Redesigning a minibinder against an Acidimicrobiia DUF4363 family protein

The target, a DUF4363 family protein from an Acidimicrobiia bacterium, possibly a single domain of it: MSATRLRGLVASTLVVLVLSSCSAARPSWEVWDLTWATAQSAVPSASALVASGESGLCDSGLAQLRSIRSDLVPTPEPLLDETMNDWIETAEAALFACPPINDESYEAAFAELDQLEAAIESLIAGR

The starting binder, 71 residues long: NKKNEAKKRLAYFRIFKIVARLVRELKRLGVSKEEMREIILMTAKEMLKDYDVSEEEIESFADGLYKYLVQ

Predicted starting complex, target first:
Amino acid sequence: MSATRLRGLVASTLVVLVLSSCSAARPSWEVWDLTWATAQSAVPSASALVASGESGLCDSGLAQLRSIRSDLVPTPEPLLDETMNDWIETAEAALFACPPINDESYEAAFAELDQLEAAIESLIAGR
Amino acid sequence: NKKNEAKKRLAYFRIFKIVARLVRELKRLGVSKEEMREIILMTAKEMLKDYDVSEEEIESFADGLYKYLVQ
């Protein structure tokens, strides 16, 4: 075994380890919490949608979620990832199907969002 | 009428969630954007076939899903 082949193996190993570290990195809770707060602010309340009367808030919320979604998942905690994906997809679905005001179909969507947010906050609290 | 419109919007909400999850998996599997576009259109047509929605509106809805979720 020549010293040249041994050096090549070590160099290859270091490249793999660096790439694995970059691809495996998860945000800190401190950084991710800010992203999560931004995502929550993108979704108007039912009362704000009623007050607006049109799709403008939904369009704005969709654009904001699209711009931030890659920073929401992966989360700091692998167990949170699927619930966060569910929240994102449900929020986007509600905003995509938006509005109208006081529609029973949207009451179900916002109730589902509340349940997902509660589940997310529970996982955050239990860390 | 309002009843039919509400049913249609609930369908759009449900279809979006199904397609969003499907697209996430298709991206993970490396499916091409063109194949995803075809799958999205087929899904929208199937799930809206019993609704009072024109083919043009179904195609427009599917195009919106593709542009938001894939592009």

The site is mostly helical, with a largely nonpolar patch (target T90, A93, A94, F96 and A109) bordered by acidic residues (D86, E89, E92 and E112). The binder's first helix lays F13 and F16 on the patch and offers K17, R21 and R24 to the acids. Its third helix reaches target F96 with F61 and L65, and target L62, R66 and E92 with Y68. All structures and outcomes here come from computation, not measurement. Each variant is built on, and compared with, the best design so far.

1. F16Y/K17R ranks far lower. In the first helix, Y16 keeps the phenylalanine's packing and adds a hydrogen bond to target E92. R17 preserves the salt bridge to target E112 but loses the lysine's hydrogen bond and packing with T90. That loss may matter, although either replacement could be responsible.

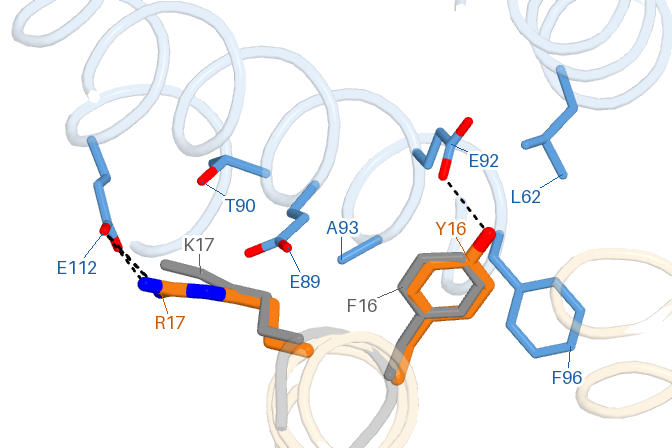
F16Y/K17R near target T90, E92, A93, F96 and E112, with old side chains in gray, new ones in orange and target residues in blue. These views use one predicted model apiece and draw its polar contacts as dashes; some don't hold up in repeat predictions, and the text doesn't count them.

2. Q71L leaves the ranking about the same and is not adopted. The binder's last residue makes a backbone hydrogen bond to target R66 with either side chain, which probably explains the tolerance.

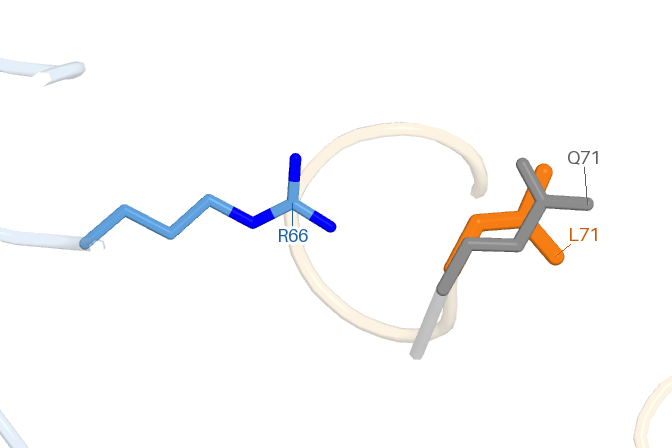
Q71L beside target R66.

3. L10M is predicted to make little difference to binding, so L10 stays. This first-helix leucine rests against target S105, while methionine only grazes it, suggesting that the contact contributes little.

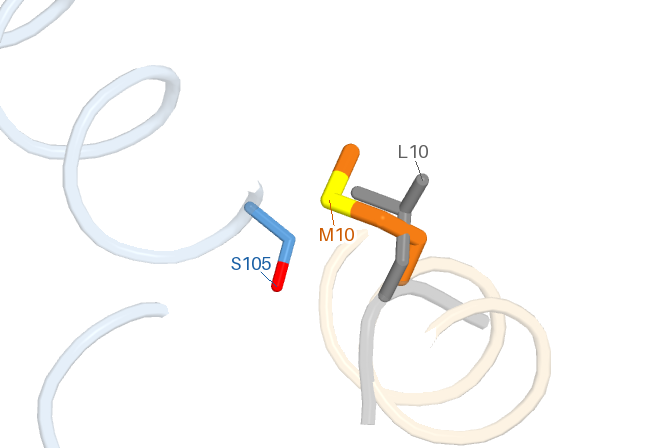
L10M beside target S105.

4. F13L/K17R underperforms badly in silico. The original pair covers target T90, A93, A94 and A109 and forms a salt bridge to E112. The variant cannot be placed reliably on the target, so its contacts offer no way to separate the two replacements.

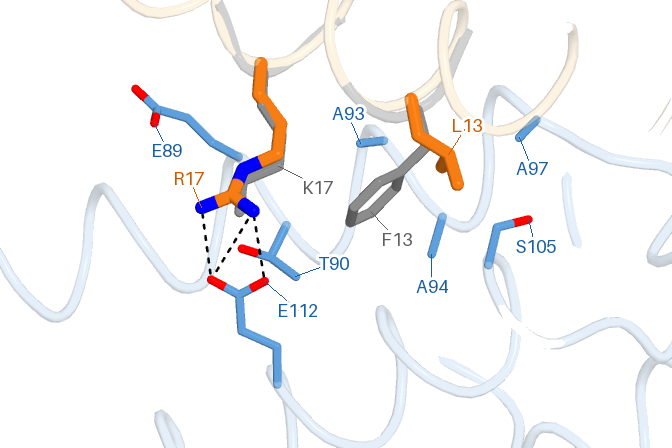
F13L/K17R with target T90, A93, A94 and E112 among the surrounding residues.

5. R9F/L69Y is expected to hurt considerably. In the first helix, F9 trades the arginine's packing on target P99 and P100 for A97, I101, S105, Y106 and A109. In the third, Y69 turns a faint contact with target R69 and E92 into packing and a hydrogen bond to E92. These richer contacts do not explain the drop.

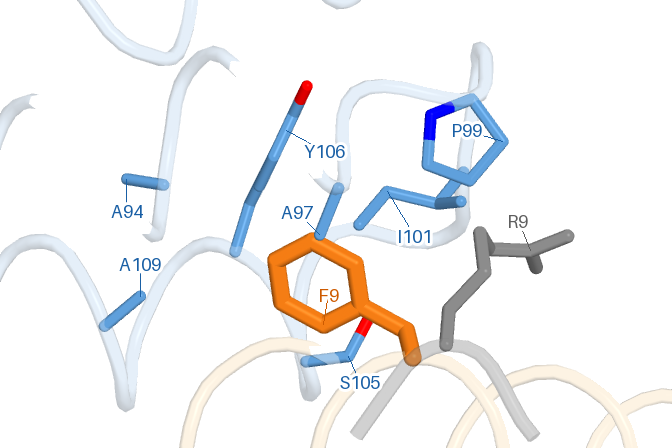
R9F near target A97, P99, I101, S105, Y106 and A109.

6. F13S/A20H is predicted to weaken binding greatly. The small, polar S13 gives up the ring's coverage of the patch and only brushes target A93. H20, further along the helix, keeps its contact with target E89 and adds packing and a hydrogen bond with E92. The vacated patch is a plausible cause, but the histidine may contribute too.

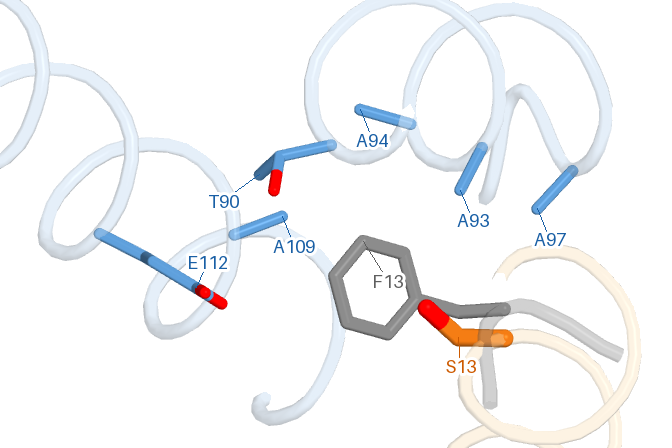
F13S facing target T90, A93, A94 and A109.

7. F13H ranks much lower. Histidine still packs against target A93, A94 and A109 but no longer reaches T90. Alanines offer no side-chain hydrogen bonds to its ring nitrogens, so a smaller, more polar ring probably suits this surface poorly.

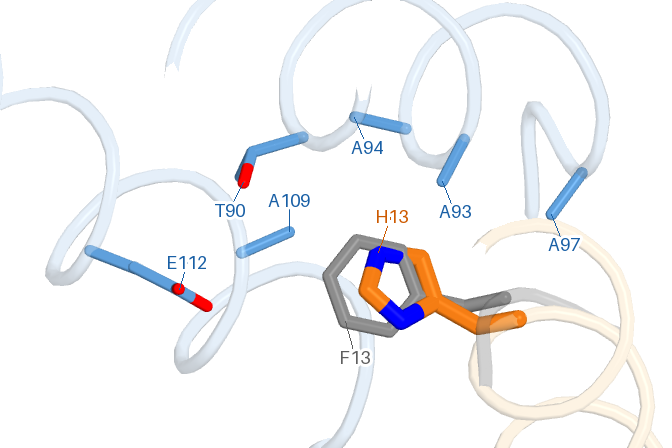
F13H facing target T90, A93, A94 and A109.

8. With F13G, the design underperforms by a wide margin in silico, and its placement on the target becomes uncertain. Glycine has no side chain to cover the patch and also tends to destabilize helices. Both effects could be at work.

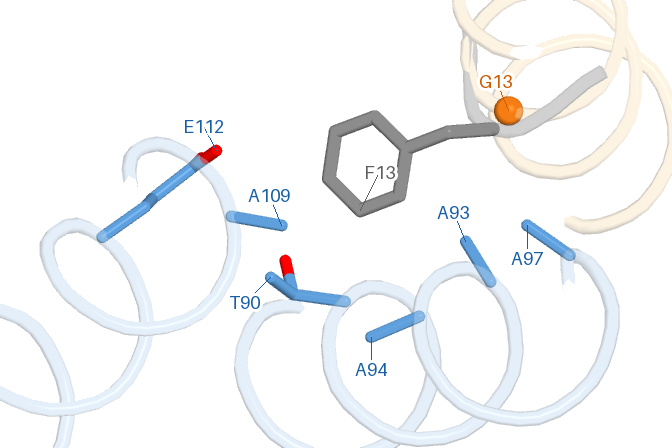
F13G with target T90, A93, A94 and A109 nearby.

9. A20L/R24L is expected to hurt substantially. L20 packs against target E89 as alanine does, but L24 makes no lasting contact, giving up salt bridges to target E82 and E89 and packing on N85. Binder K17 also loses its packing on target T90, and binder K67 its backbone hydrogen bond to target R66. Removing a positive charge from this acidic edge is a likely cost, though neither replacement is tested alone.

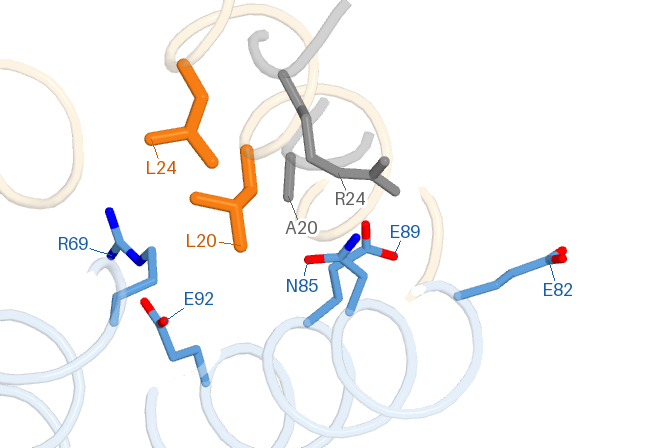
A20L/R24L near target E82, N85, E89 and E92.

10. F13W/F16W ranks far below the best design so far. The two phenylalanines span the patch from target T90 to F96 and A109, whereas the tryptophan variant has no dependable docked position. One or both larger rings may be too bulky for the space between the helices.

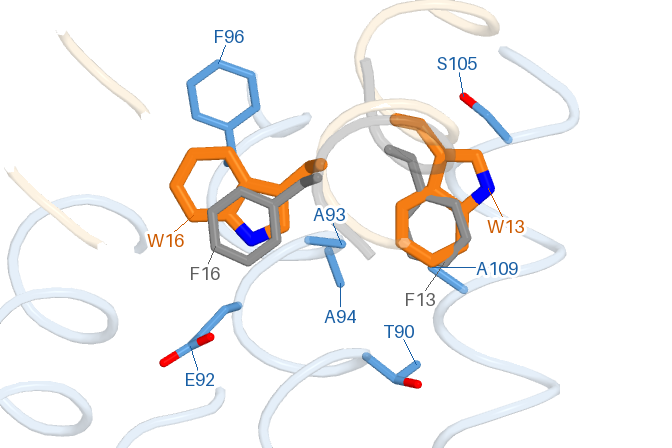
F13W/F16W near target T90, E92, A93, A94, F96 and A109.

11. L69A is predicted to weaken binding sharply. Binder L69 only skims target R69 and E92, and alanine retains just the faint R69 contact. Nearby, however, binder L65 stops packing on target F96, and binder Y68 loses its hydrogen bond to the backbone of target L62. The leucine may therefore help hold the third helix in position.

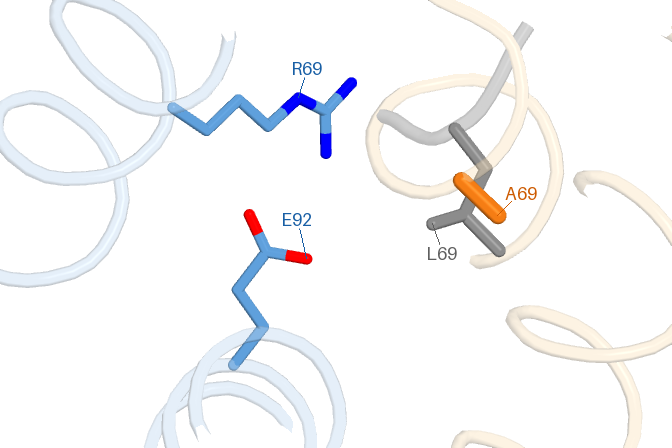
L69A beside target R69 and E92.

12. R9L/F13L underperforms heavily in silico. L9 moves from target P99 and P100 to S105, and L13 packs only on A93. Further along the helix, binder A20 loses target E89, and R24 loses E82 and N85. The whole helix may sit differently, though the effect cannot be assigned to one replacement.

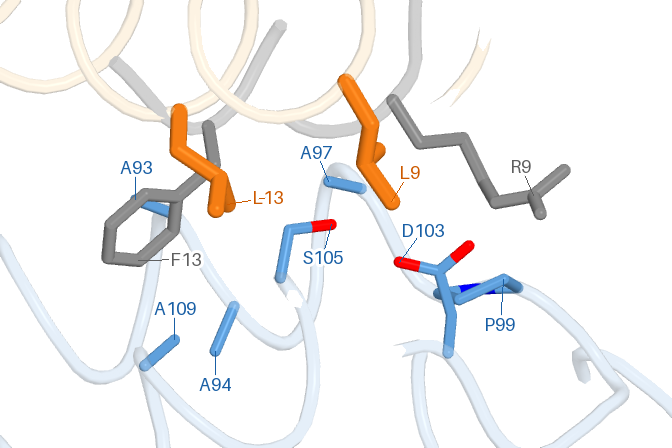
R9L/F13L near target A93, A94, P99, S105 and A109.

13. F13V ranks far lower. Valine touches target A97 instead of the residues under the original ring. Binder K17 loses its hydrogen bond to target T90 and R24 its salt bridge to E82, while new contacts from binder R21 and Y68 do not compensate. A short, branched side chain seems unable to fill the space, even though it is nonpolar.

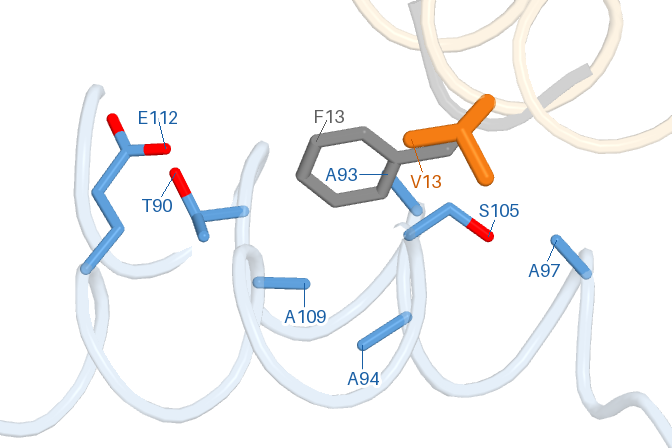
F13V near target T90, A93, A94, A97 and A109.

14. F13L alone is expected to hurt, though less severely than the other replacements here. Leucine packs on target A93 and S105 but leaves T90, A94 and A109. Binder K17 gains packing on target E89, and R24 loses its salt bridge to E82. Leucine may partly mimic the ring's greasy bulk, and the milder drop suggests that K17R and R9L each add a cost when paired with it.

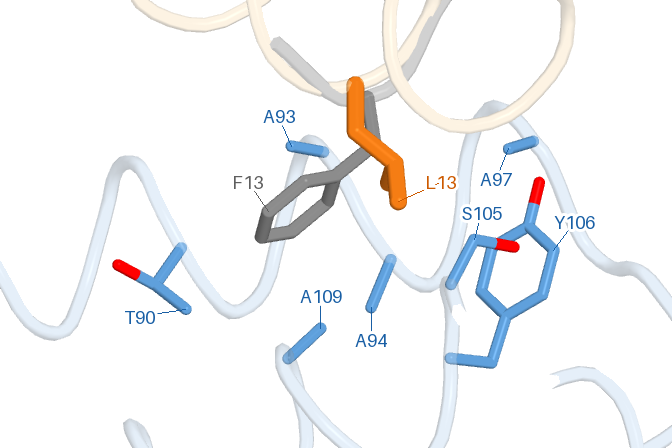
F13L near target T90, A93, A94, S105 and A109.

15. I15T outperforms the best design so far in silico and is carried forward. Neither isoleucine nor threonine makes a sustained target contact from this first-helix position, so the contacts do not explain the gain. An indirect effect on the binder's own structure is possible.

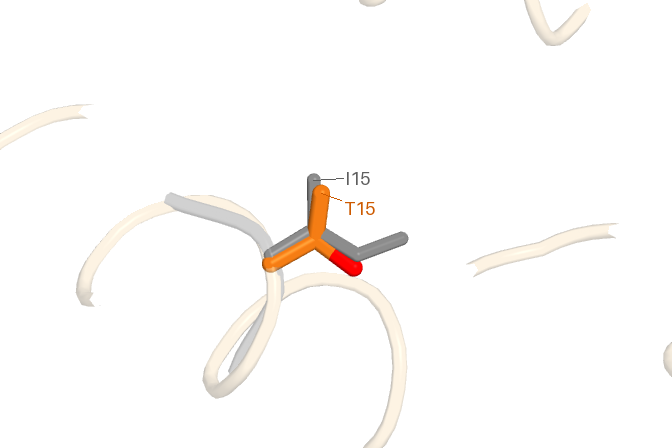
I15T, with no target residue close enough to be drawn.

16. L10A/Q71L, added to I15T, ranks higher, and both replacements are kept. A10 makes only glancing contact with target S105, where leucine packs, and L71 retains the backbone hydrogen bond to target R66. Binder Y68 gains packing on target F96, while R24 loses its salt bridge to E82. Q71L alone was neutral before I15T, which hints at a role for L10A, but the alanine is never tested separately.

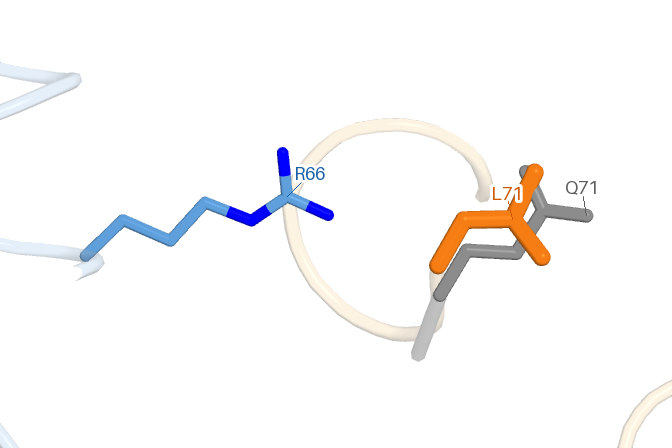
Q71L beside target R66.

17. A10M/L65A ranks about level with the best design so far and is not adopted. M10 packs on target S105 and A108, while A65 largely withdraws from target F96. Binder Y68 also leaves F96, K17 loses its hydrogen bond to target T90, and R9 exchanges a salt bridge to D103 for packing on P100. Binder R24 regains target E82, and Y68 adds a hydrogen bond to the R66 backbone. Gains and losses may cancel, or both replacements may matter little.

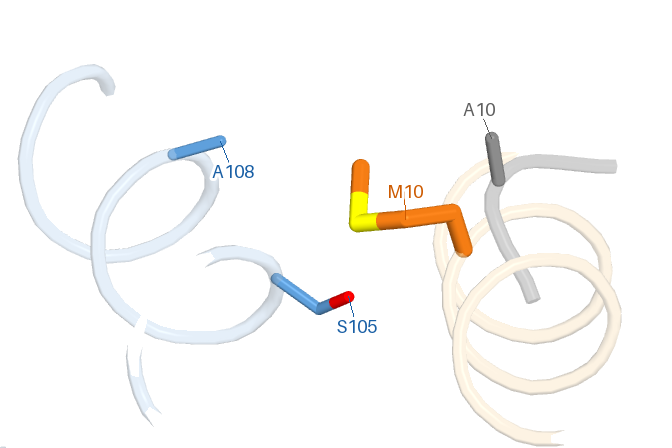
A10M near target S105 and A108.

The best design overall carries L10A/I15T/Q71L. It ranks higher than the start, and its interface is predicted with confidence.

The final sequence: NKKNEAKKRAAYFRTFKIVARLVRELKRLGVSKEEMREIILMTAKEMLKDYDVSEEEIESFADGLYKYLVL

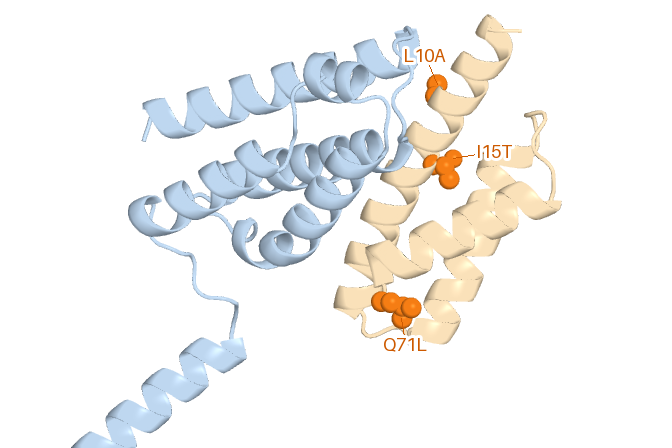
The final complex, with the target in pale blue, the binder in pale orange and the side chains that differ from the start as orange spheres.

The predictions favor, above all, phenylalanine at binder position 13, covering target T90, A93, A94 and A109. Smaller or more polar residues there all rank lower. Binder F16 extends the nonpolar contact to target F96, and variants with larger rings at 16 fare poorly, although always with a second replacement.

Around this core, the modelled interface pairs positive side chains with the target's acids: binder K17 with E112, R21 with D86 and E89, R24 with E89, and R9 with D103. Variants that replace R9, K17 or R24 rank lower, again only in pairs. On the third helix, F61, L65 and Y68 meet target F96, and Y68 also hydrogen-bonds to L62 and E92. Leucine is preferred to alanine at neighboring position 69, despite its slight contact.

Binder positions 10 and 71 appear tolerant, and threonine is favored over isoleucine at 15. The predictions argue against shrinking F13 or L69, and against assuming that extra bulk or another hydrogen bond to target E92 is enough to improve a design.